# A nanobody against an EfeO-type cupredoxin-like domain

The site on this bacterial EfeO-type cupredoxin-like domain mixes nonpolar side chains, prolines and charged groups across strands and loops. A binder has to cover the greasy parts closely without burying polar groups that then lack a partner.

Target sequence: MREQTTHKVRVISRSCRNIVVPGYLILNRGDSVEFKTVNNKDATILIPHGNLFGEDNRVFDLDEKNQWTQTLTVSNIEAGVYPYAVYCKESNDFAEGNSPPTMIIDE

Starting nanobody: QVQLVESGGGLVQAGGSLRLSCAASGFTFRSGFPAWYRQAPGKEREWVAAILGFMIGARYADSVKGRFTISRDNAKNTVYLQMNSLKPEDTAVYYCYVLGSDYYWGQGTQVTVSA

Modelled complex:
């Protein structure tokens, strides 16, 4: 039986832009993803596919209310490529410019 | 096949207004996250406005806050950018963008603001 893994996604504020690390993340169903901003910066995560982490988790904030951290579990979704977006409130811009970060669900 | 078609660009004098439209086919804006970007000659494409969701609402680049409004008409499957109090600095090609099952760009529409 394959062990379930918790993956880390970090939103990092840098002097000239915000970035998401890793920008591409390979996941298996049942894995968890811990989303966290570095330096306690407010952000909003936008996940178009409601089947990835559940419909109620398509849009969520990272802020003081949840200690800038949210952990979500990958659902039973088809293998594929699932882009998402991160809005950074303090800089009032999207992370990674106009290239979306992406989750890849493996077979 | 997803297509995004922008319209409503043109030449306008400073202080004027334009309304850009982005009509989608093969994709429903209701289920995605639409945005507008722009690119002036010799500059990088920059974000202008986005709809983050029903509860969170819209966000705007600092350079356009209070002047531009993004909106969505789900019945017409169309996203709009109302641009008021236009300045010569707003001159650019404006691109419709949506993040959905994938990310998609429109062809762009030219907005030129004369002094």
């Amino acid at each position: 039986m394959r062990e379930q893994t918790t993956h880390k996604v970090r939103v990092i504020s840098r002097s000239c832009r915000n970035i998401v690390v890793p920008g591409y993340l390979i996941l298996n169903r049942g894995d968890s993803v811990e989303f966290k901003t570095v330096n306690n910066k407010d952000a909003t995560i936008l996940i178009p596919h409601g089947n990835l982490f559940g419909e109620d988790n398509r849009v969520f904030d990272l802020d003081e209310k949840n200690q800038w951290t949210q952990t979500l579990t990958v659902s039973n979704i088809e293998a594929g490529v699932y882009p998402y977006a991160v809005y950074c409130k303090e800089s009032n811009d999207f992370a990674e410019g106009n290239s979306p970060p992406t989750m890849i669900i493996d077979e | 096949q997803v297509q995004l078609v922008e319209s409503g660009g043109g030449l306008v004098q400073a202080g004027g207004s334009l309304r850009l439209s982005c009509a989608a086919s093969g994709f429903t804006f209701r289920s995605g996250f639409p945005a507008w970007y722009r690119q002036a000659p010799g500059k990088e494409r920059e974000w202008v406005a986005a709809i983050l969701g029903f509860m969170i609402g819209a966000r705007y680049a600092d350079s356009v806050k209070g002047r531009f409004t993004i909106s969505r008409d789900n019945a017409k499957n169309t996203v709009y950018l109302q641009m008021n109090s236009l300045k010569p600095e707003d001159t650019a090609v404006y691109y419709c963008y949506v993040l959905g099952s994938d990310y998609y760009w429109g062809q762009g529409t030219q907005v030129t603001v004369s002094a």

All structures and outcomes here are computed predictions, not assay results. Residues are numbered sequentially along each chain, without an antibody numbering scheme.

At the start, the binder's CDR1 and CDR2 meet a patch around target L46, V59, Y87 and F94, while CDR3 lies against target P48, P83 and P100. Each step modifies the best design so far and is compared with it.

## Where the binder loops meet the target

What L52Y and I56F do together in CDR2 is sharply reduce predicted binding. Originally, binder L52 rests on target L46, Y87 and F94, and binder I56 on target V59. The variant has no reliable pose, so crowding by the rings is only a guess, and neither replacement can be singled out. Both are dropped.

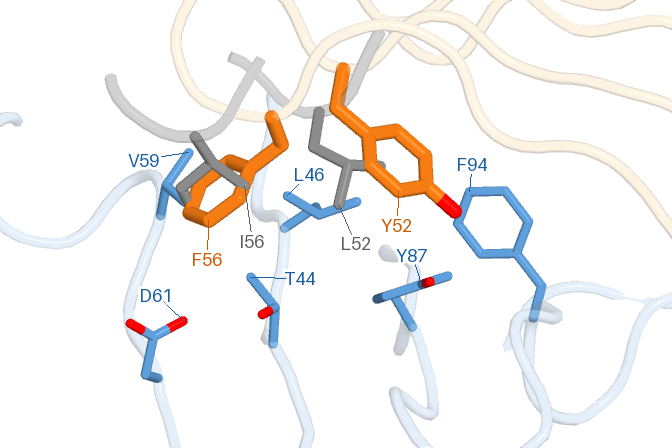
L52Y and I56F near target L46, V59, Y87 and F94, with old side chains gray, new ones orange and target residues blue. Throughout, dashed lines are the polar contacts of just the one model drawn; the description keeps to bonds found in a majority of the models.

Here is what S101F does in CDR3: it keeps predicted affinity about the same. The serine only grazes the target, whereas the ring lies against target P48 and H49. Meanwhile, binder L99 trades target P48, P83 and Y84 for F94, which may cancel any gain. Serine stays.

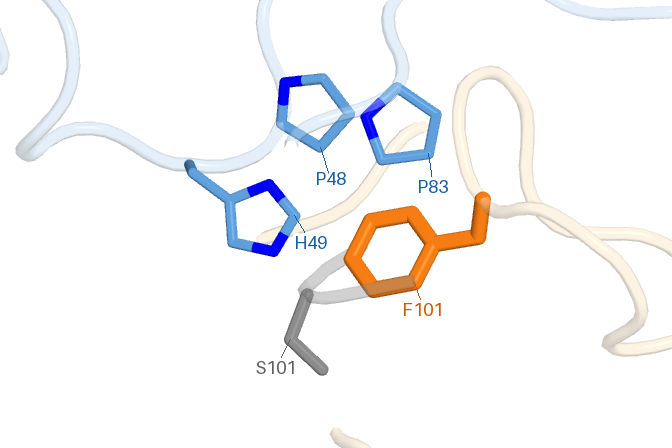
S101F beside target P48, H49 and P83, with the old binder laid onto the new pose.

After F33V in CDR1, the binder is predicted to bind far more loosely. Binder F33 spans target L46, I47, P48 and V59, a nonpolar surface well suited to a broad ring. Valine is probably too short to cover it, and the model cannot place this variant with confidence. F33 is retained.

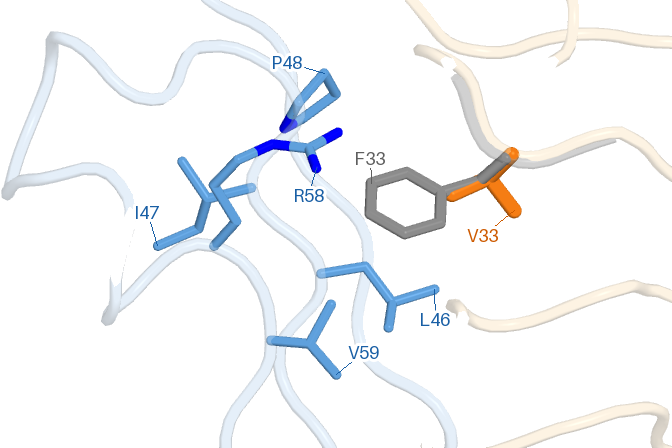
F33V near target L46, P48 and V59, with the variant laid onto the earlier pose.

When I56Y goes into CDR2, predicted affinity rises. Isoleucine contacts only target V59, while tyrosine also reaches target T44 and D61. A longer ring with a polar tip plausibly suits this mixed surface. Binder Y103 also picks up target P83, and the variant becomes the best design so far.

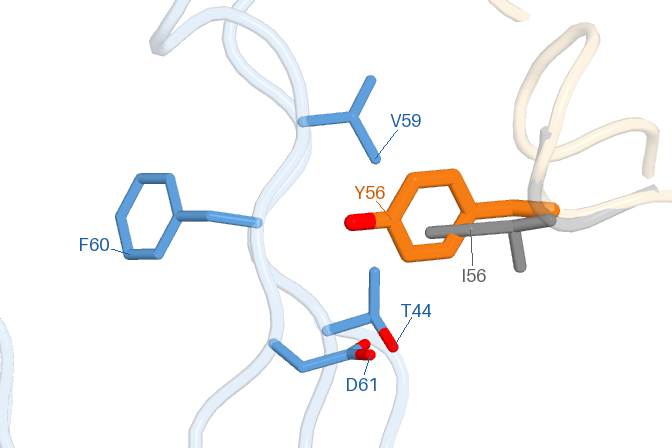
I56Y beside target T44, V59, F60 and D61.

## The target's F94 and proline-rich surface

According to the model, A50G in CDR2 with D102V in CDR3 greatly decreases binding. The methyl group of binder A50 sits against target F94, and glycine makes no lasting contact. Binder residue 102 merely brushes target P83 in either form. Losing the methyl may leave a gap, but the two effects cannot be separated. Neither replacement is kept.

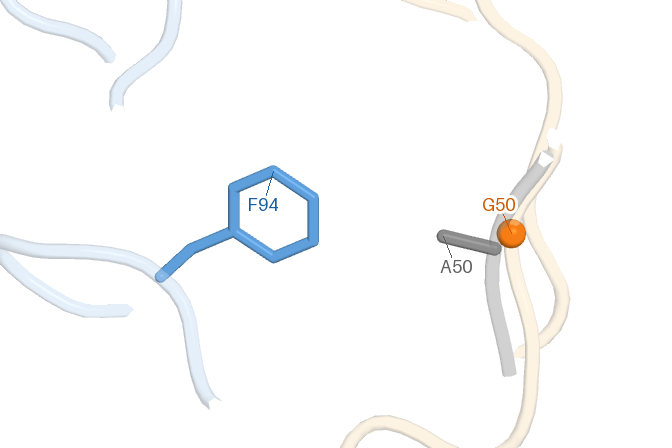
A50G next to target F94.

What L99Y and Y103H do in CDR3 is leave predicted binding roughly as it was. Binder L99 contacts target P48, P83, Y84 and A85, whereas tyrosine contacts A85 and F94. Histidine at binder 103 keeps target P100, loses P83 and hydrogen-bonds to the backbone of target N98. Gains and losses may balance, and the pair is not adopted.

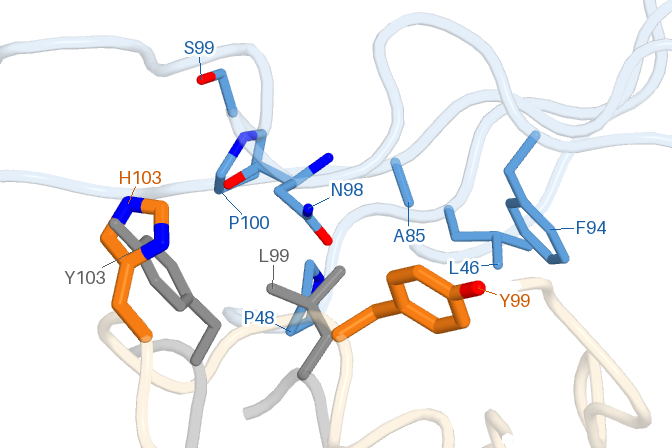
L99Y and Y103H among target P48, A85, F94, N98 and P100.

## The CDR1 and CDR3 contacts around target P48

Here is what F33Q does: it lowers predicted affinity steeply. Glutamine puts a flexible, polar amide where the ring covers target L46, P48 and V59, probably a poor match for their hydrocarbon surfaces. No dependable pose emerges, and phenylalanine stays.

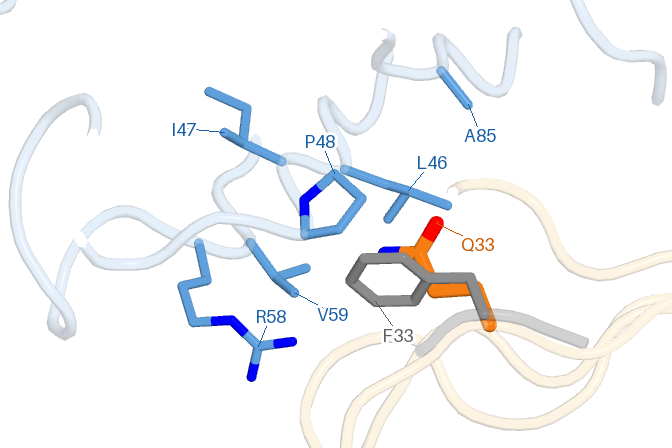
F33Q near target L46, P48 and V59, with the variant laid onto the earlier pose.

After L99V, the binder is expected to bind much as before. The shorter side chain still reaches target P48, P83 and Y84 but loses A85. Elsewhere, binder W47 gains target Y87 and binder Y103 loses target P83. Leucine's extra length seems dispensable, though it is retained.

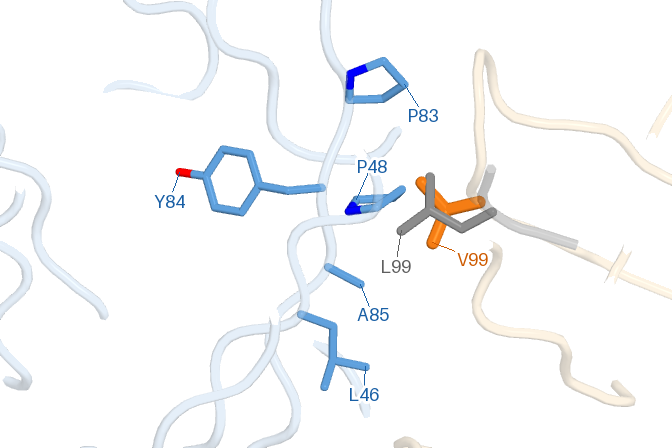
L99V beside target P48, P83, Y84 and A85.

When F33L goes into the binder, predicted affinity falls a long way. Leucine holds target L46 and P48 but misses V59, and the backbone hydrogen bond between binder S31 and target R58 disappears. New contacts, including a hydrogen bond from binder Y56 to target D61, do not compensate. Being nonpolar is apparently not enough at this position, and the replacement is discarded.

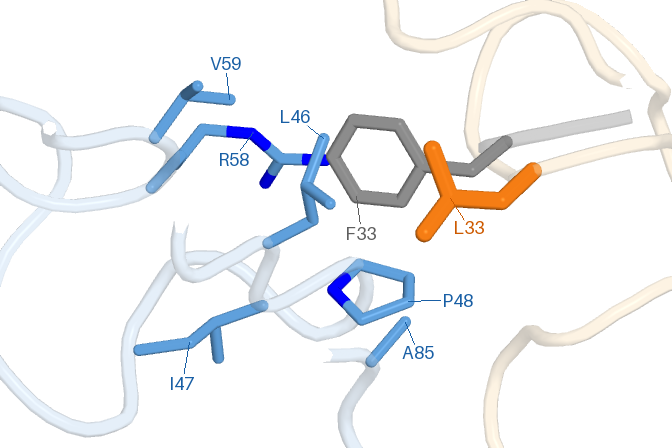
F33L beside target L46, P48, R58 and V59.

According to the model, L99F leaves binding essentially unaffected. Like tyrosine before it, the ring contacts target A85 and F94 and gives up P48, P83 and Y84. The position seems to accommodate hydrophobic side chains in more than one arrangement. Leucine stays.

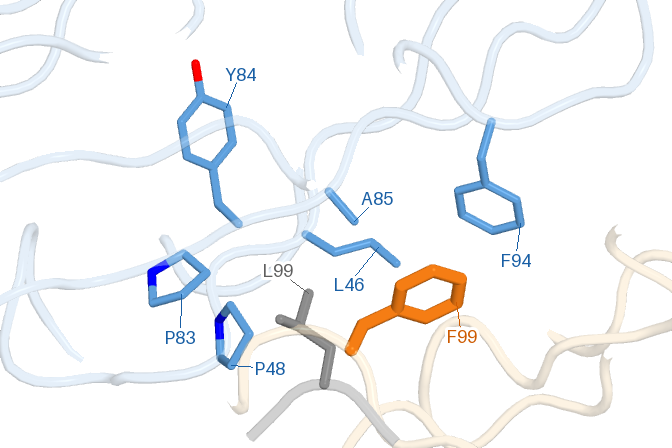
L99F among target P48, P83, Y84, A85 and F94.

## The CDR2 strand contacts and neighboring loops

What R59F does in CDR2 is reduce predicted binding drastically. Binder R59 lies against target Y87, where arginine can offer a long aliphatic stem while its charged tip stays solvated. A rigid ring may be unable to do the same job, but there is no trustworthy pose to check this against. Arginine is kept.

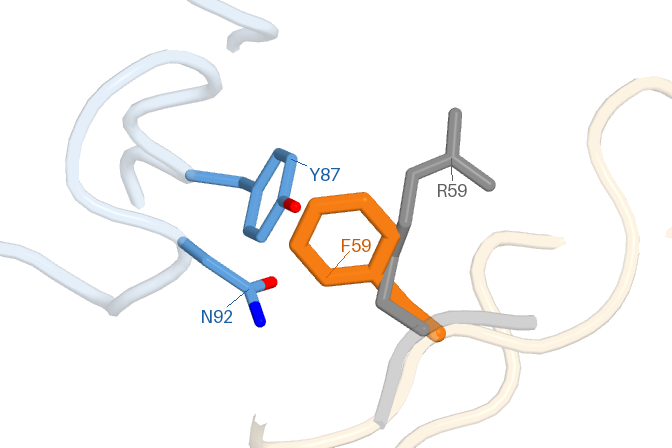
R59F near target Y87 and N92, with the variant laid onto the earlier pose.

Here is what F33L with Y103S does: it lowers predicted affinity sharply. The pair removes the rings that cover target L46, P48 and V59 on one side and P83 and P100 on the other, and the model finds no convincing pose. F33L alone already causes a large drop, so this says little about serine at binder 103. Both are discarded.

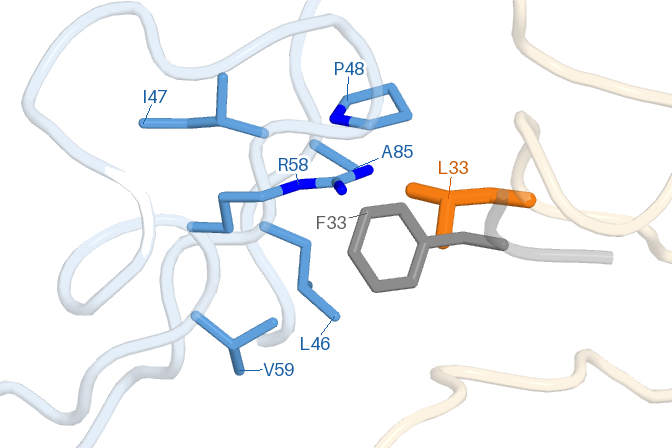
F33L near target L46, P48, R58 and V59.

After G32S in CDR1 and Y56W in CDR2, the binder is predicted to bind more tightly. Binder residue 32 only skims target R58, before and after. Tryptophan keeps tyrosine's contacts with target T44, V59 and D61 and adds a hydrogen bond to D61, as its indole NH is well suited to do. That is a plausible source of the gain, although the serine could contribute. Both replacements enter the best design so far.

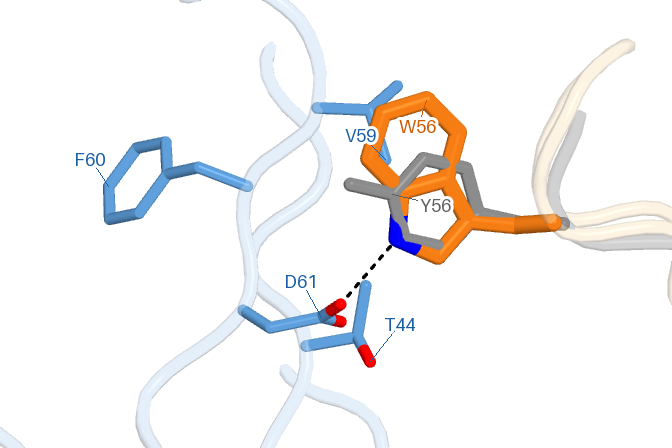
Y56W beside target T44, V59, F60 and D61.

When G100R goes into CDR3, predicted affinity falls steeply. Glycine lies at the fringe of target P48, H49 and P83, and arginine makes only glancing contact with the two prolines. The contacts do not explain the loss, though the loop may need glycine's backbone freedom. Glycine stays.

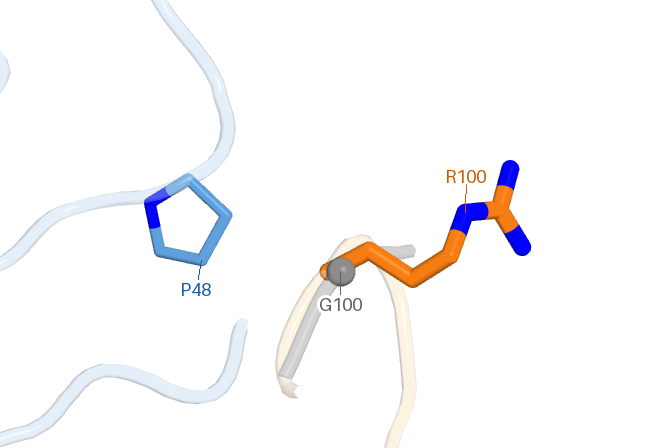
G100R next to target P48.

## The nonpolar patch around target L46

According to the model, F33E with L99V strongly decreases binding. The original residues cover target L46, I47, P48 and V59 and the P83 to A85 stretch, while the variant cannot be placed reliably. L99V alone is roughly neutral in an earlier design, so the likelier cause is glutamate's charge on a nonpolar patch. The pair is dropped.

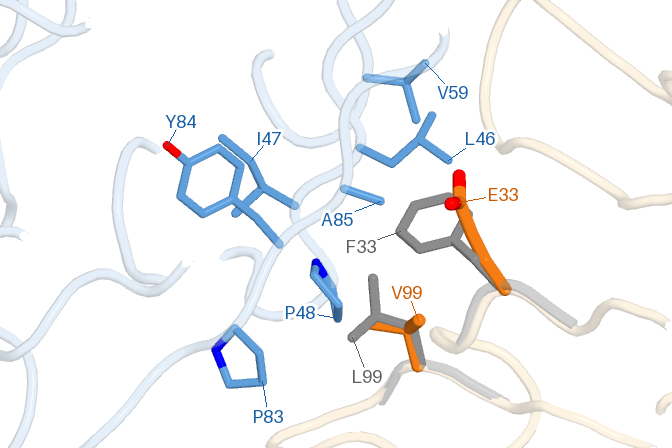
F33E and L99V near target L46, P48, V59 and P83, with the variant laid onto the earlier pose.

What F33I does is cut predicted binding heavily. Isoleucine keeps target L46 and P48 but loses I47 and V59, and binder L52 loses target T44. As with leucine, a branched side chain seems unable to match the ring's reach, so F33 remains.

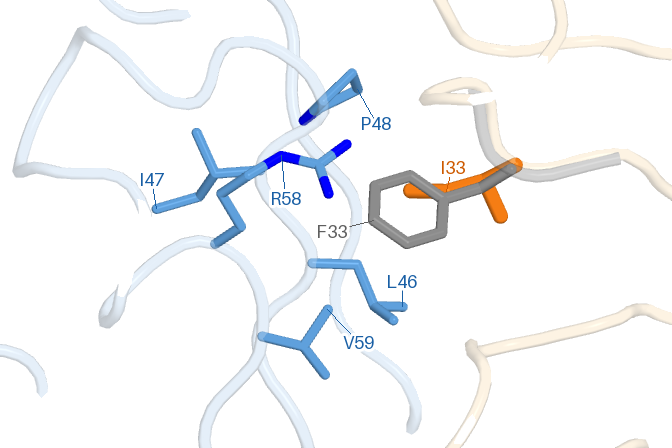
F33I beside target L46, I47, P48 and V59.

Here is what L52V does: it lowers predicted affinity by a wide margin. Binder L52 bridges target T44, L46, Y87 and F94, whereas valine reaches only L46 and F94. Binder W56 also loses target V59 and D61, including its hydrogen bond, which suggests that leucine helps position the neighboring ring. Leucine is retained.

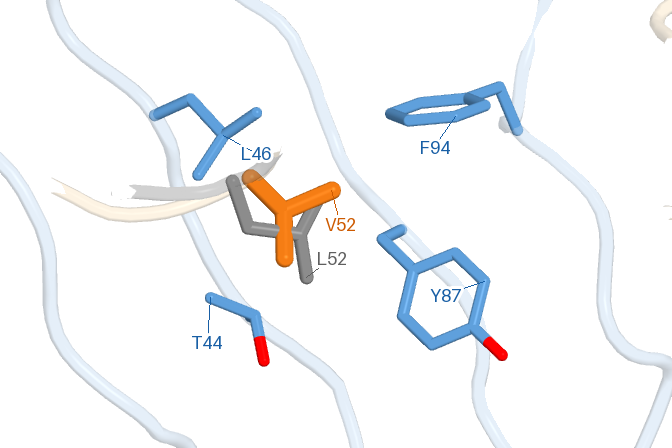
L52V among target T44, L46, Y87 and F94.

## What this target wants from a binder

The best design overall differs from the start by G32S and I56W. It is predicted to bind far better, with a moderately confident modelled interface.

Final nanobody: QVQLVESGGGLVQAGGSLRLSCAASGFTFRSSFPAWYRQAPGKEREWVAAILGFMWGARYADSVKGRFTISRDNAKNTVYLQMNSLKPEDTAVYYCYVLGSDYYWGQGTQVTVSA

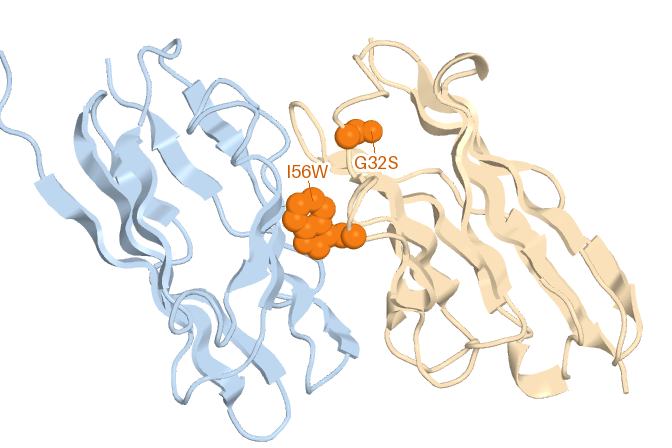
The final complex, with the target pale blue, the binder pale orange and side chains that differ from the start as orange spheres.

The predictions favor phenylalanine at binder 33, covering target L46, I47, P48 and V59, and leucine at binder 52, bridging the target's strands. At binder 56 they favor a large aromatic that spans target T44, V59 and D61 and can donate a hydrogen bond. Binder R59 against target Y87 and binder G100 are worth preserving, as is A50 against target F94, on weaker evidence.

Binder 99 tolerates several hydrophobic side chains, but extra bulk there or at 101 brings no predicted gain. Framework contacts from binder W47, Y60, D62 and W105 to target N92, D93, F94 and N98 are present in both the starting and final models, but those binder residues are untested.

The predictions argue against aliphatic, polar or acidic residues at binder 33, a shorter side chain at 52, phenylalanine at 59 and arginine at 100.